A binder at this site has to solve two chemical problems at once: cover an exposed stretch of largely nonpolar helix, and accommodate the arginines and glutamates crowded beside it. The target is a bacterial rhodanese domain-containing protein, and the binder is a helical miniprotein of 65 residues. All structures and shifts in binding described here come from a computer's assessment of modelled interfaces, and none has been measured.

Target sequence: MKQLSPEELKQWMDSGKEFQLLDVREQWEYDLCKIGNATLSPLGTLQVKPPELDKEKPVIVYCHHGRRSAMGCTILSTLGFKNLYNLTGGIDAYSDQIDSTIEKY

Starting design: DPYDYSEAKEMFKVFVNFHKTHRGTPEYEEMREIFKSLDEEVIEFFKKLAEGNEEKMEILEDLLQ

The predicted pose of the binder on its target:
């Protein structure tokens, strides 16, 4: 897996780069806030209910602080995903650095 | 209470399952490095969750190597 900073994610969004955004948090966290049009696939069910995403295209995986999403990237790599990025510091860092409208919890 | 983290409980289940399904693989070694990066309080919480379960204690010992 590769690390992606909140600033780099903003640059990808601004440039129109093609990527897929995956949220591995719990449903209640997703209901509070999310980044963009992220697909939700909770970490605990990721292996048995893998996301319907393109395994060849970039997938940026995030959680609250970046630990669950690192585990998520490792699980996804065993499922054949080939281009994985972990959002460093998660949505918490993203809310601080990029988008202050995202509710902190 | 640092020992009642829902996130930590979720992670513990994933570490245990990954040990059972992927031990001896490069992906397991990556998961081990993630485990070792966790705060001491979280690791102590995992030990409490595994208390009285010999299999889970052995998994934690393996992850700490």
């Amino acid at each position: 897996m590769k690390q992606l900073s909140p600033e780099e994610l903003k640059q990808w969004m601004d440039s129109g780069k093609e990527f897929q955004l995956l949220d591995v948090r719990e449903q209640w966290e997703y209901d509070l806030c999310k980044i963009g049009n992220a697909t939700l696939s909770p970490l605990g069910t990721l292996q048995v209910k893998p996301p319907e995403l393109d395994k060849e295209k970039p997938v940026i995986v995030y959680c609250h602080h970046g630990r669950r999403s690192a585990m998520g990237c490792t699980i996804l790599s065993t499922l054949g995903f080939k281009n994985l990025y972990n959002l460093t510091g998660g949505i918490d860092a993203y809310s601080d650095q990029i988008d202050s409208t995202i509710e902190k919890y | 209470d640092p020992y009642d983290y829902s996130e930590a409980k979720e992670m513990f289940k994933v570490f245990v399952n990954f040990h059972k399904t992927h031990r001896g693989t490069p992906e397991y070694e990556e998961m081990r490095e993630i485990f070792k990066s966790l705060d001491e309080e979280v690791i102590e919480f995992f030990k409490k969750l595994a208390e009285g379960n010999e299999e889970k204690m052995e998994i934690l010992e393996d992850l700490l190597q």

At the outset, the binder's first helix lays Met11, Val14, Phe15 and Phe18 across a target surface formed by Leu43, Met71, Thr74, Ile75 and Thr78. Met31 and Ile34 join from the second helix, while the binder's Glu7 and Glu10 form salt bridges with the target's Arg68. Each trial alters the working design, the best found so far, and is judged against it.

Trial 1 changes Val14 to Gln, Phe18 to Thr and Ser37 to Gln, and is predicted to destabilize the complex severely. Val14 normally rests on the target's Leu43 and Met71, and Phe18 covers its Thr74, Ile75 and Thr78; Ser37 has no lasting contact. The variant cannot be placed reliably, plausibly because polar groups now interrupt the hydrophobic face.

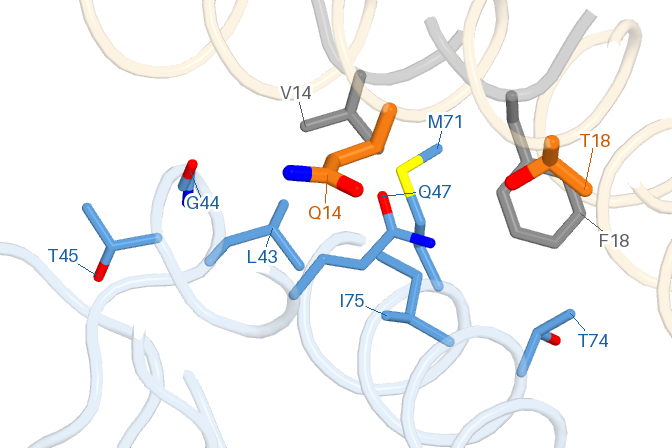
Val14 to Gln and Phe18 to Thr near the target's Leu43, Met71, Thr74 and Ile75, with old side chains gray, new ones orange and target residues blue. Here and below, any dashes link polar atoms that lie close in one sampled model; the text follows the consensus of the predictions, so the two can differ.

Trial 2, with Glu7 to Asp, Phe15 to His and Glu27 to Lys, is expected to give a far weaker binder. No trustworthy arrangement emerges. Aspartate may be too short to keep the salt bridge to the target's Arg68, histidine is a more polar partner for its Met71, and lysine reverses the charge beside its Thr78. Any of these could contribute.

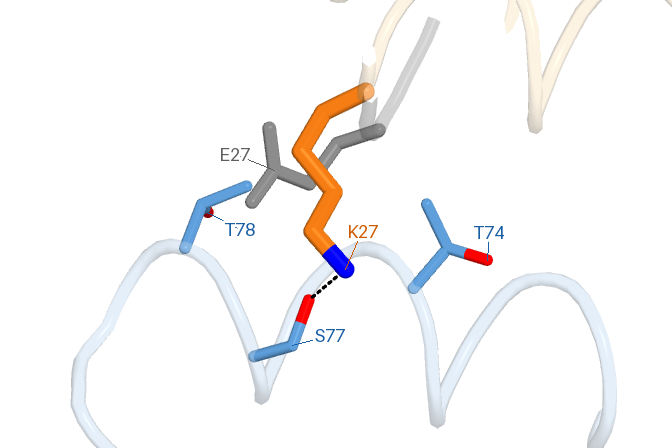
Glu27 to Lys beside the target's Thr74, Ser77 and Thr78.

In trial 3, Asn17 to Tyr, Glu27 to Ser and Met31 to Val are predicted to diminish binding greatly, leaving the binding mode uncertain. Asn17 only grazes the target's Gln47 and Glu27 leans on its Thr78, whereas Met31 lies against both its Met71 and Thr74. A short, branched valine may be unable to fill that space.

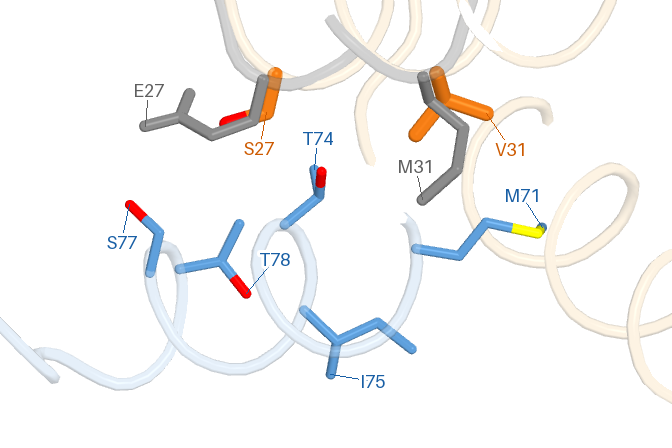
Glu27 to Ser and Met31 to Val, with the target's Met71, Thr74 and Thr78.

Trial 4 combines Phe18 to Gln, His22 to Ser and Glu30 to Tyr, and the variant is predicted to bind much more weakly. The original side chains surround the target's Thr74 and Thr78, with Glu30 hydrogen bonding to Thr74. Without a dependable model I cannot apportion the loss, though the aromatic ring at binder position 18 is again missing.

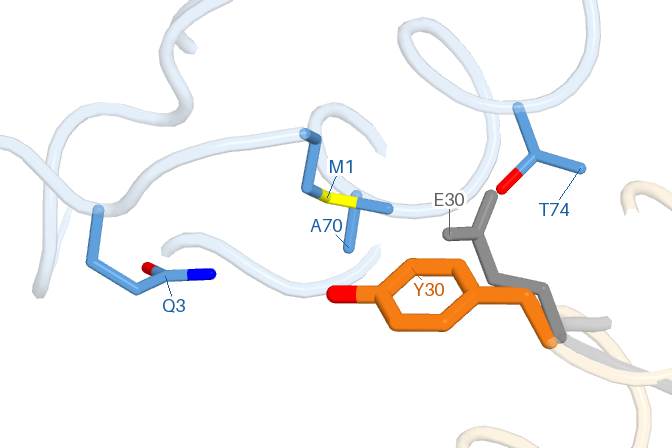
Glu30 to Tyr, laid onto the earlier design's pose, near the target's Met1 and Thr74.

Trial 5 makes Glu27 to Ser and Glu30 to Ala, and predicted binding is essentially unchanged. Both smaller side chains merely brush the target, giving up the packing on its Thr78 and Met1 and the hydrogen bond to its Thr74. These contacts seem dispensable here, perhaps because an exposed hydrogen bond gains little over one to water. That points to the other changes in trial 3. With nothing gained, the starting design stays.

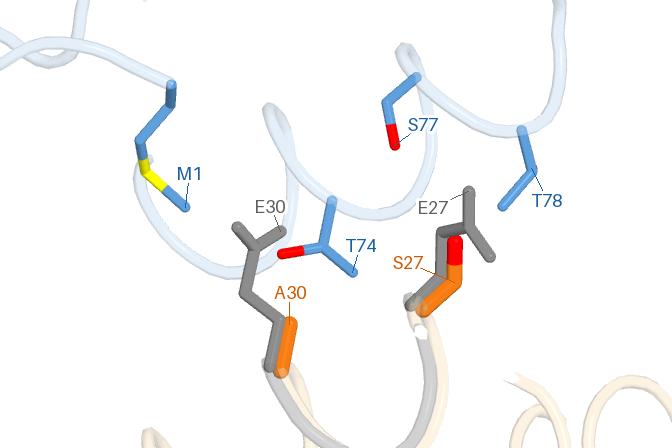
Glu27 to Ser and Glu30 to Ala beside the target's Met1, Thr74, Ser77 and Thr78.

For trial 6, Met11 to Trp, Phe18 to Gln and Glu27 to Leu are predicted to destabilize the complex heavily. Met11 fits against the target's Arg68 and Met71, where a rigid indole may be hard to accommodate. Phe18 is also gone, however, and the variant has no reliable placement from which to separate the effects.

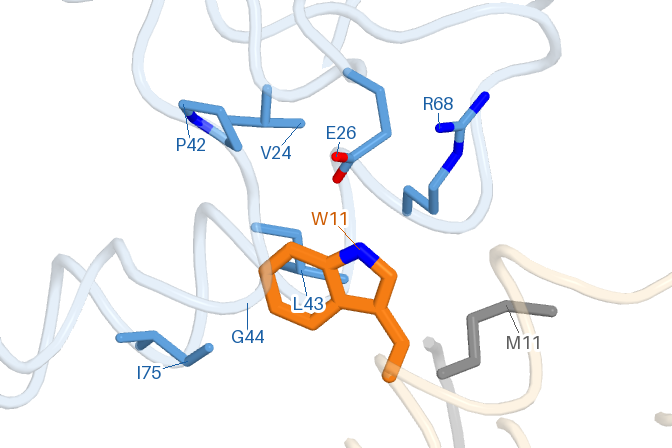
Met11 to Trp, laid onto the earlier design's pose, among the target's Glu26, Leu43 and Arg68.

Trial 7 pairs Glu27 to Leu with Glu61 to Lys and is expected to yield a much weaker binder. Leu27 keeps contact with the target's Thr78 and adds its Thr74, while position 61, in the binder's fourth helix, makes no steady contact in either form. The contacts do not explain this result.

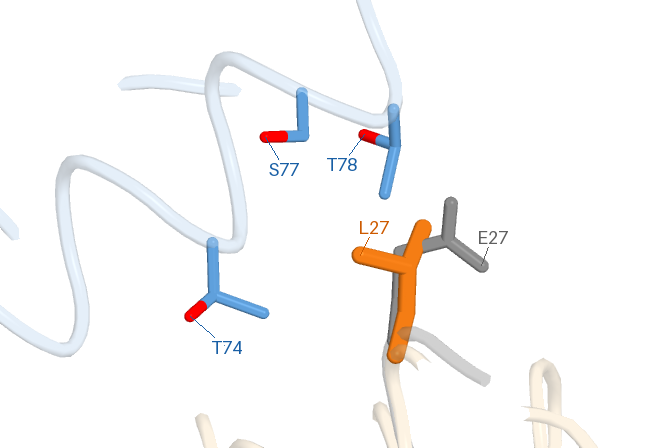
Glu27 to Leu next to the target's Thr74, Ser77 and Thr78.

Trial 8 changes Met31 to Val, Ile34 to Val and Leu38 to Ile, which together are predicted to diminish binding sharply. Met31 and Ile34 close over the target's Met71 and its neighbours Thr74 and Ala70, and Leu38 skims its Arg67. The variant finds no convincing position, suggesting that hydrophobic character is insufficient without the necessary reach.

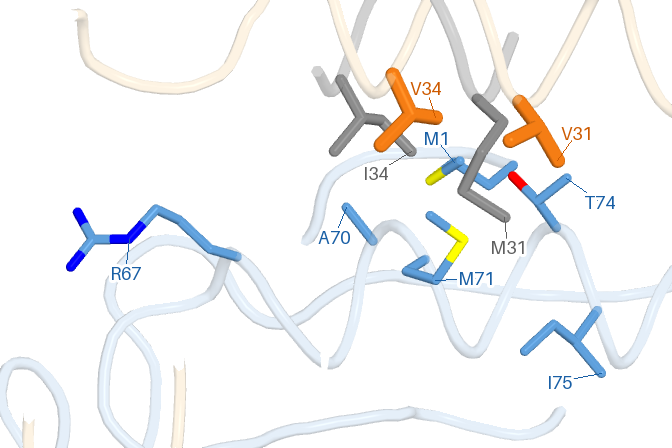
Ile34 to Val and Met31 to Val against the target's Ala70, Met71 and Thr74.

In trial 9, Asp4 to Glu and Asn17 to Gln are predicted to stabilize the complex. Position 4 holds no steady contact before or after, and position 17 trades a glancing touch on the target's Gln47 for one on its Gly44. Elsewhere, the binder's Glu7 gains a salt bridge to the target's Arg67, although its Glu10 comes near the target's like-charged Glu29. The benefit may be indirect, through a small adjustment of the first helix. Both changes enter the working design.

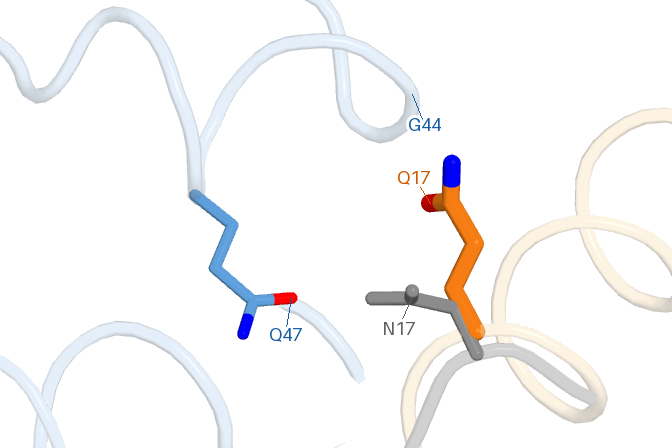
Asn17 to Gln near the target's Gly44 and Gln47.

With Met11 to Tyr and Glu30 to Ala, trial 10 is predicted to bind far more weakly. Tyr11 retains the target's Arg68 and Met71 and adds its Leu43, but the binder's Glu7 loses the bridge to the target's Arg67. Ala30 gives up the hydrogen bond to the target's Thr74. Since that alanine was tolerated in trial 5, albeit in a different background, I suspect the bulky ring at position 11.

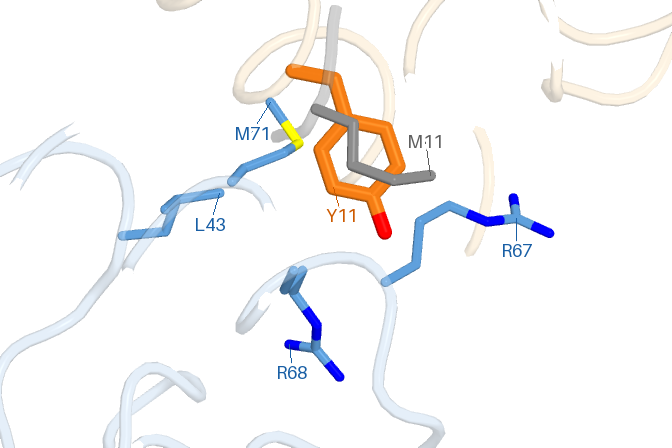
Met11 to Tyr among the target's Leu43, Arg67, Arg68 and Met71.

Trial 11 brings Leu38 to Gln, Glu41 to Lys and Val42 to Thr, and is predicted to boost binding. In the working design, Leu38, in a loop, rests against the target's Arg67, and Val42, in the third helix, hardly reaches it. Gln38 and Thr42 both hydrogen bond to that arginine, and the binder's Met11 now packs against it too. Lys41, like the glutamate before it, has no steady partner. Offering oxygen acceptors to a guanidinium group is a likely source of the gain, though no change is tested alone. All three are carried forward.

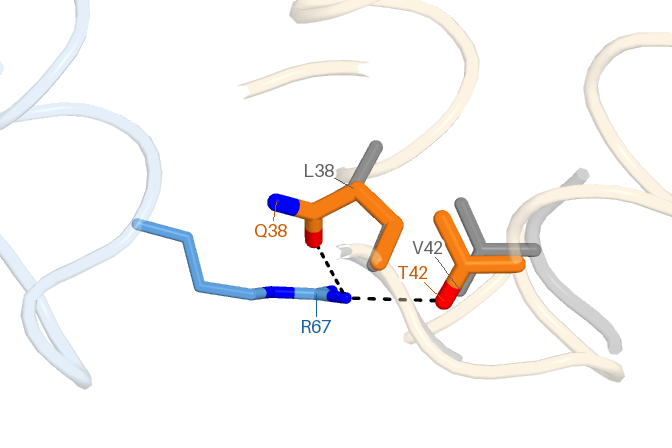
Leu38 to Gln and Val42 to Thr around the target's Arg67.

Trial 12 introduces His22 to Ser, Glu30 to Leu and Gln38 to Thr, and is predicted to destabilize the complex substantially. Ser22 leaves the target's Thr78, Leu30 packs on its Met1 and Thr74 but cannot hydrogen bond, and Thr38 seems too short to bond with its Arg67. The binder's Tyr3, which in the working design hydrogen bonds to the target's Glu29 and His64, loses both links. A new bond from the binder's Glu27 to the target's Ser77 evidently does not compensate.

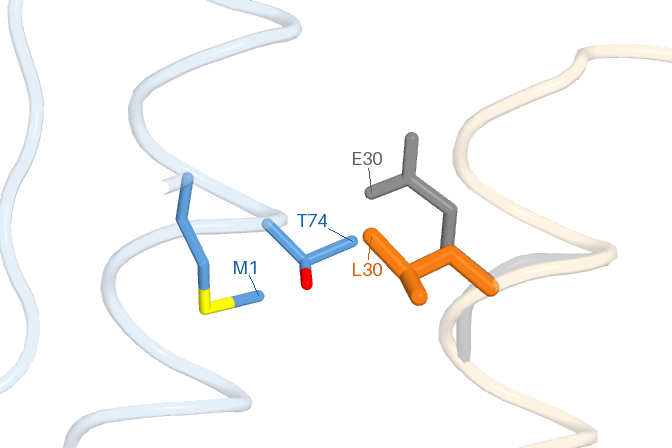
Glu30 to Leu beside the target's Met1 and Thr74.

Val14 to Ala, Gln17 to Arg and His22 to Asn make up trial 13, which is expected to be a weaker binder. Arg17 gains a hydrogen bond to the target's Gly44 backbone and lies along its Gln47 and Val48. But Ala14 keeps only the target's Leu43, losing Met71, and Asn22 scarcely meets its Thr78. The lost packing probably outweighs the additions at the rim.

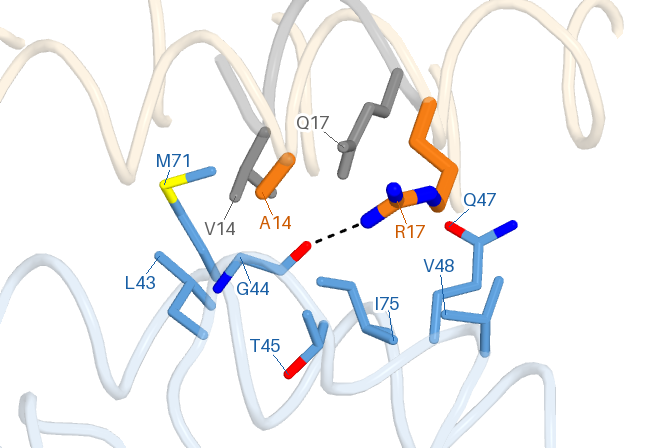
Val14 to Ala and Gln17 to Arg, with the target's Leu43, Gly44, Gln47, Val48 and Met71.

Trial 14 changes Tyr3 to Val, Glu27 to Gly and Ile34 to Val, and is predicted to diminish binding. Tyr3 nestles against the target's Trp28, His64 and Tyr105 and hydrogen bonds to its Glu29, His64 and Arg68; valine keeps only a faint touch on His64. Gly27 offers little to the target's Thr78, Val34 holds its Ala70 but loses Met71, and the binder's Gln38 lets go of the target's Arg67. The tyrosine is the most conspicuous loss, though it is not isolated.

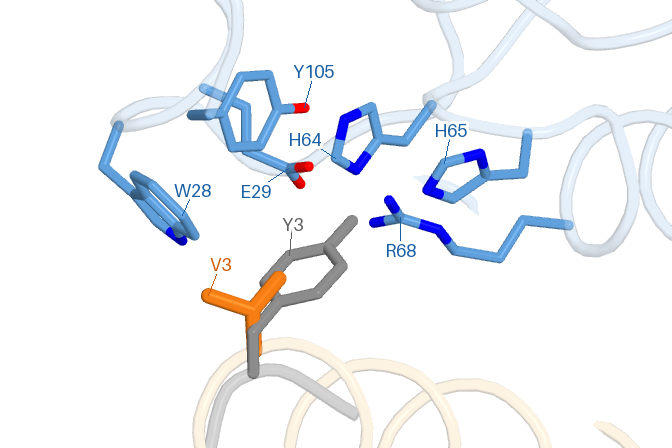
Tyr3 to Val near the target's Trp28, Glu29, His64, Arg68 and Tyr105.

In trial 15, Glu27 to Arg, Gln38 to Arg and Asp39 to Gln give a variant predicted to bind much more weakly. Arg27 spreads over the target's Thr74, Ser77 and Thr78, but Arg38 replaces the hydrogen bond to its Arg67 with contact between two positive side chains, presumably a poor exchange. Position 39 loses its slight touch on that arginine, and the binder's Tyr3 detaches from the target's Glu29 and His64.

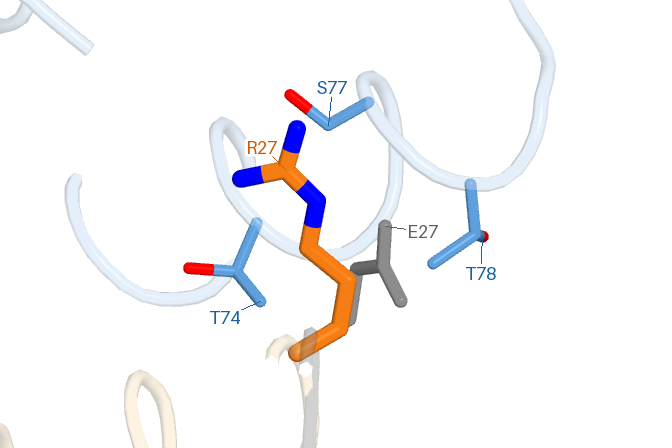
Glu27 to Arg alongside the target's Thr74, Ser77 and Thr78.

Trial 16, with Glu10 to Asp, Phe15 to Tyr and Phe18 to Leu, is predicted to destabilize the complex markedly. Asp10 preserves the salt bridge to the target's Arg68 and is no longer close to its Glu29. However, Tyr15 only grazes the target's Met71, and Leu18 abandons its Ile75 and Thr78, barely reaching Thr74. The binder's Val14 and Phe35 pick up some packing, but its Tyr3 again loses the target's Glu29 and His64. Even these conservative changes seem to spoil the fit.

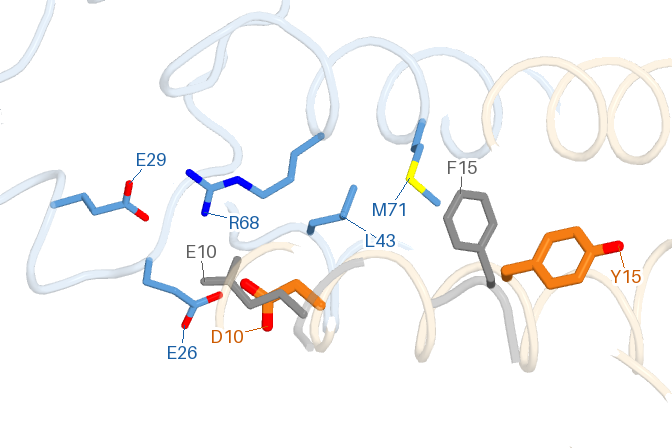
Glu10 to Asp and Phe15 to Tyr, with the target's Glu26, Glu29, Arg68 and Met71.

The best design overall comes from trial 11 and carries Asp4 to Glu, Asn17 to Gln, Leu38 to Gln, Glu41 to Lys and Val42 to Thr. It is predicted to bind far more tightly than the starting design, with a confidently modelled interface.

Final design: DPYEYSEAKEMFKVFVQFHKTHRGTPEYEEMREIFKSQDEKTIEFFKKLAEGNEEKMEILEDLLQ

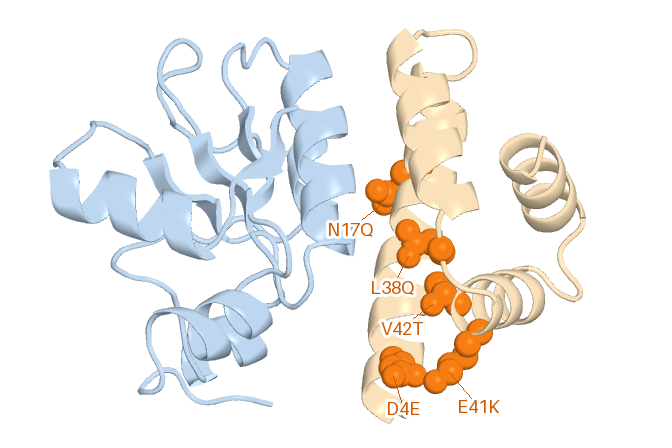
The whole final complex, with the target pale blue, the binder pale orange and side chains that differ from the start shown as orange spheres.

The predictions favor a closely fitted hydrophobic centre around the target's Met71, supplied by the binder's Met11, Val14, Phe15, Met31 and Ile34, with Phe18 covering the target's Thr74, Ile75 and Thr78. Beside it they favor oxygen-bearing partners for the target's Arg67 and Arg68: acidic side chains at binder positions 7 and 10, glutamine at 38 and threonine at 42. The binder's Tyr3 offers both a ring and a hydroxyl to the target's His64 region. Binder positions 27 and 30 tolerate small residues together, but extra contact there never comes with a predicted gain. Because the changes come in groups, individual assignments remain inferences. The pattern argues against shortening or adding polarity to the central side chains, placing a large ring at binder position 11, or setting a positive charge directly against the target's Arg67.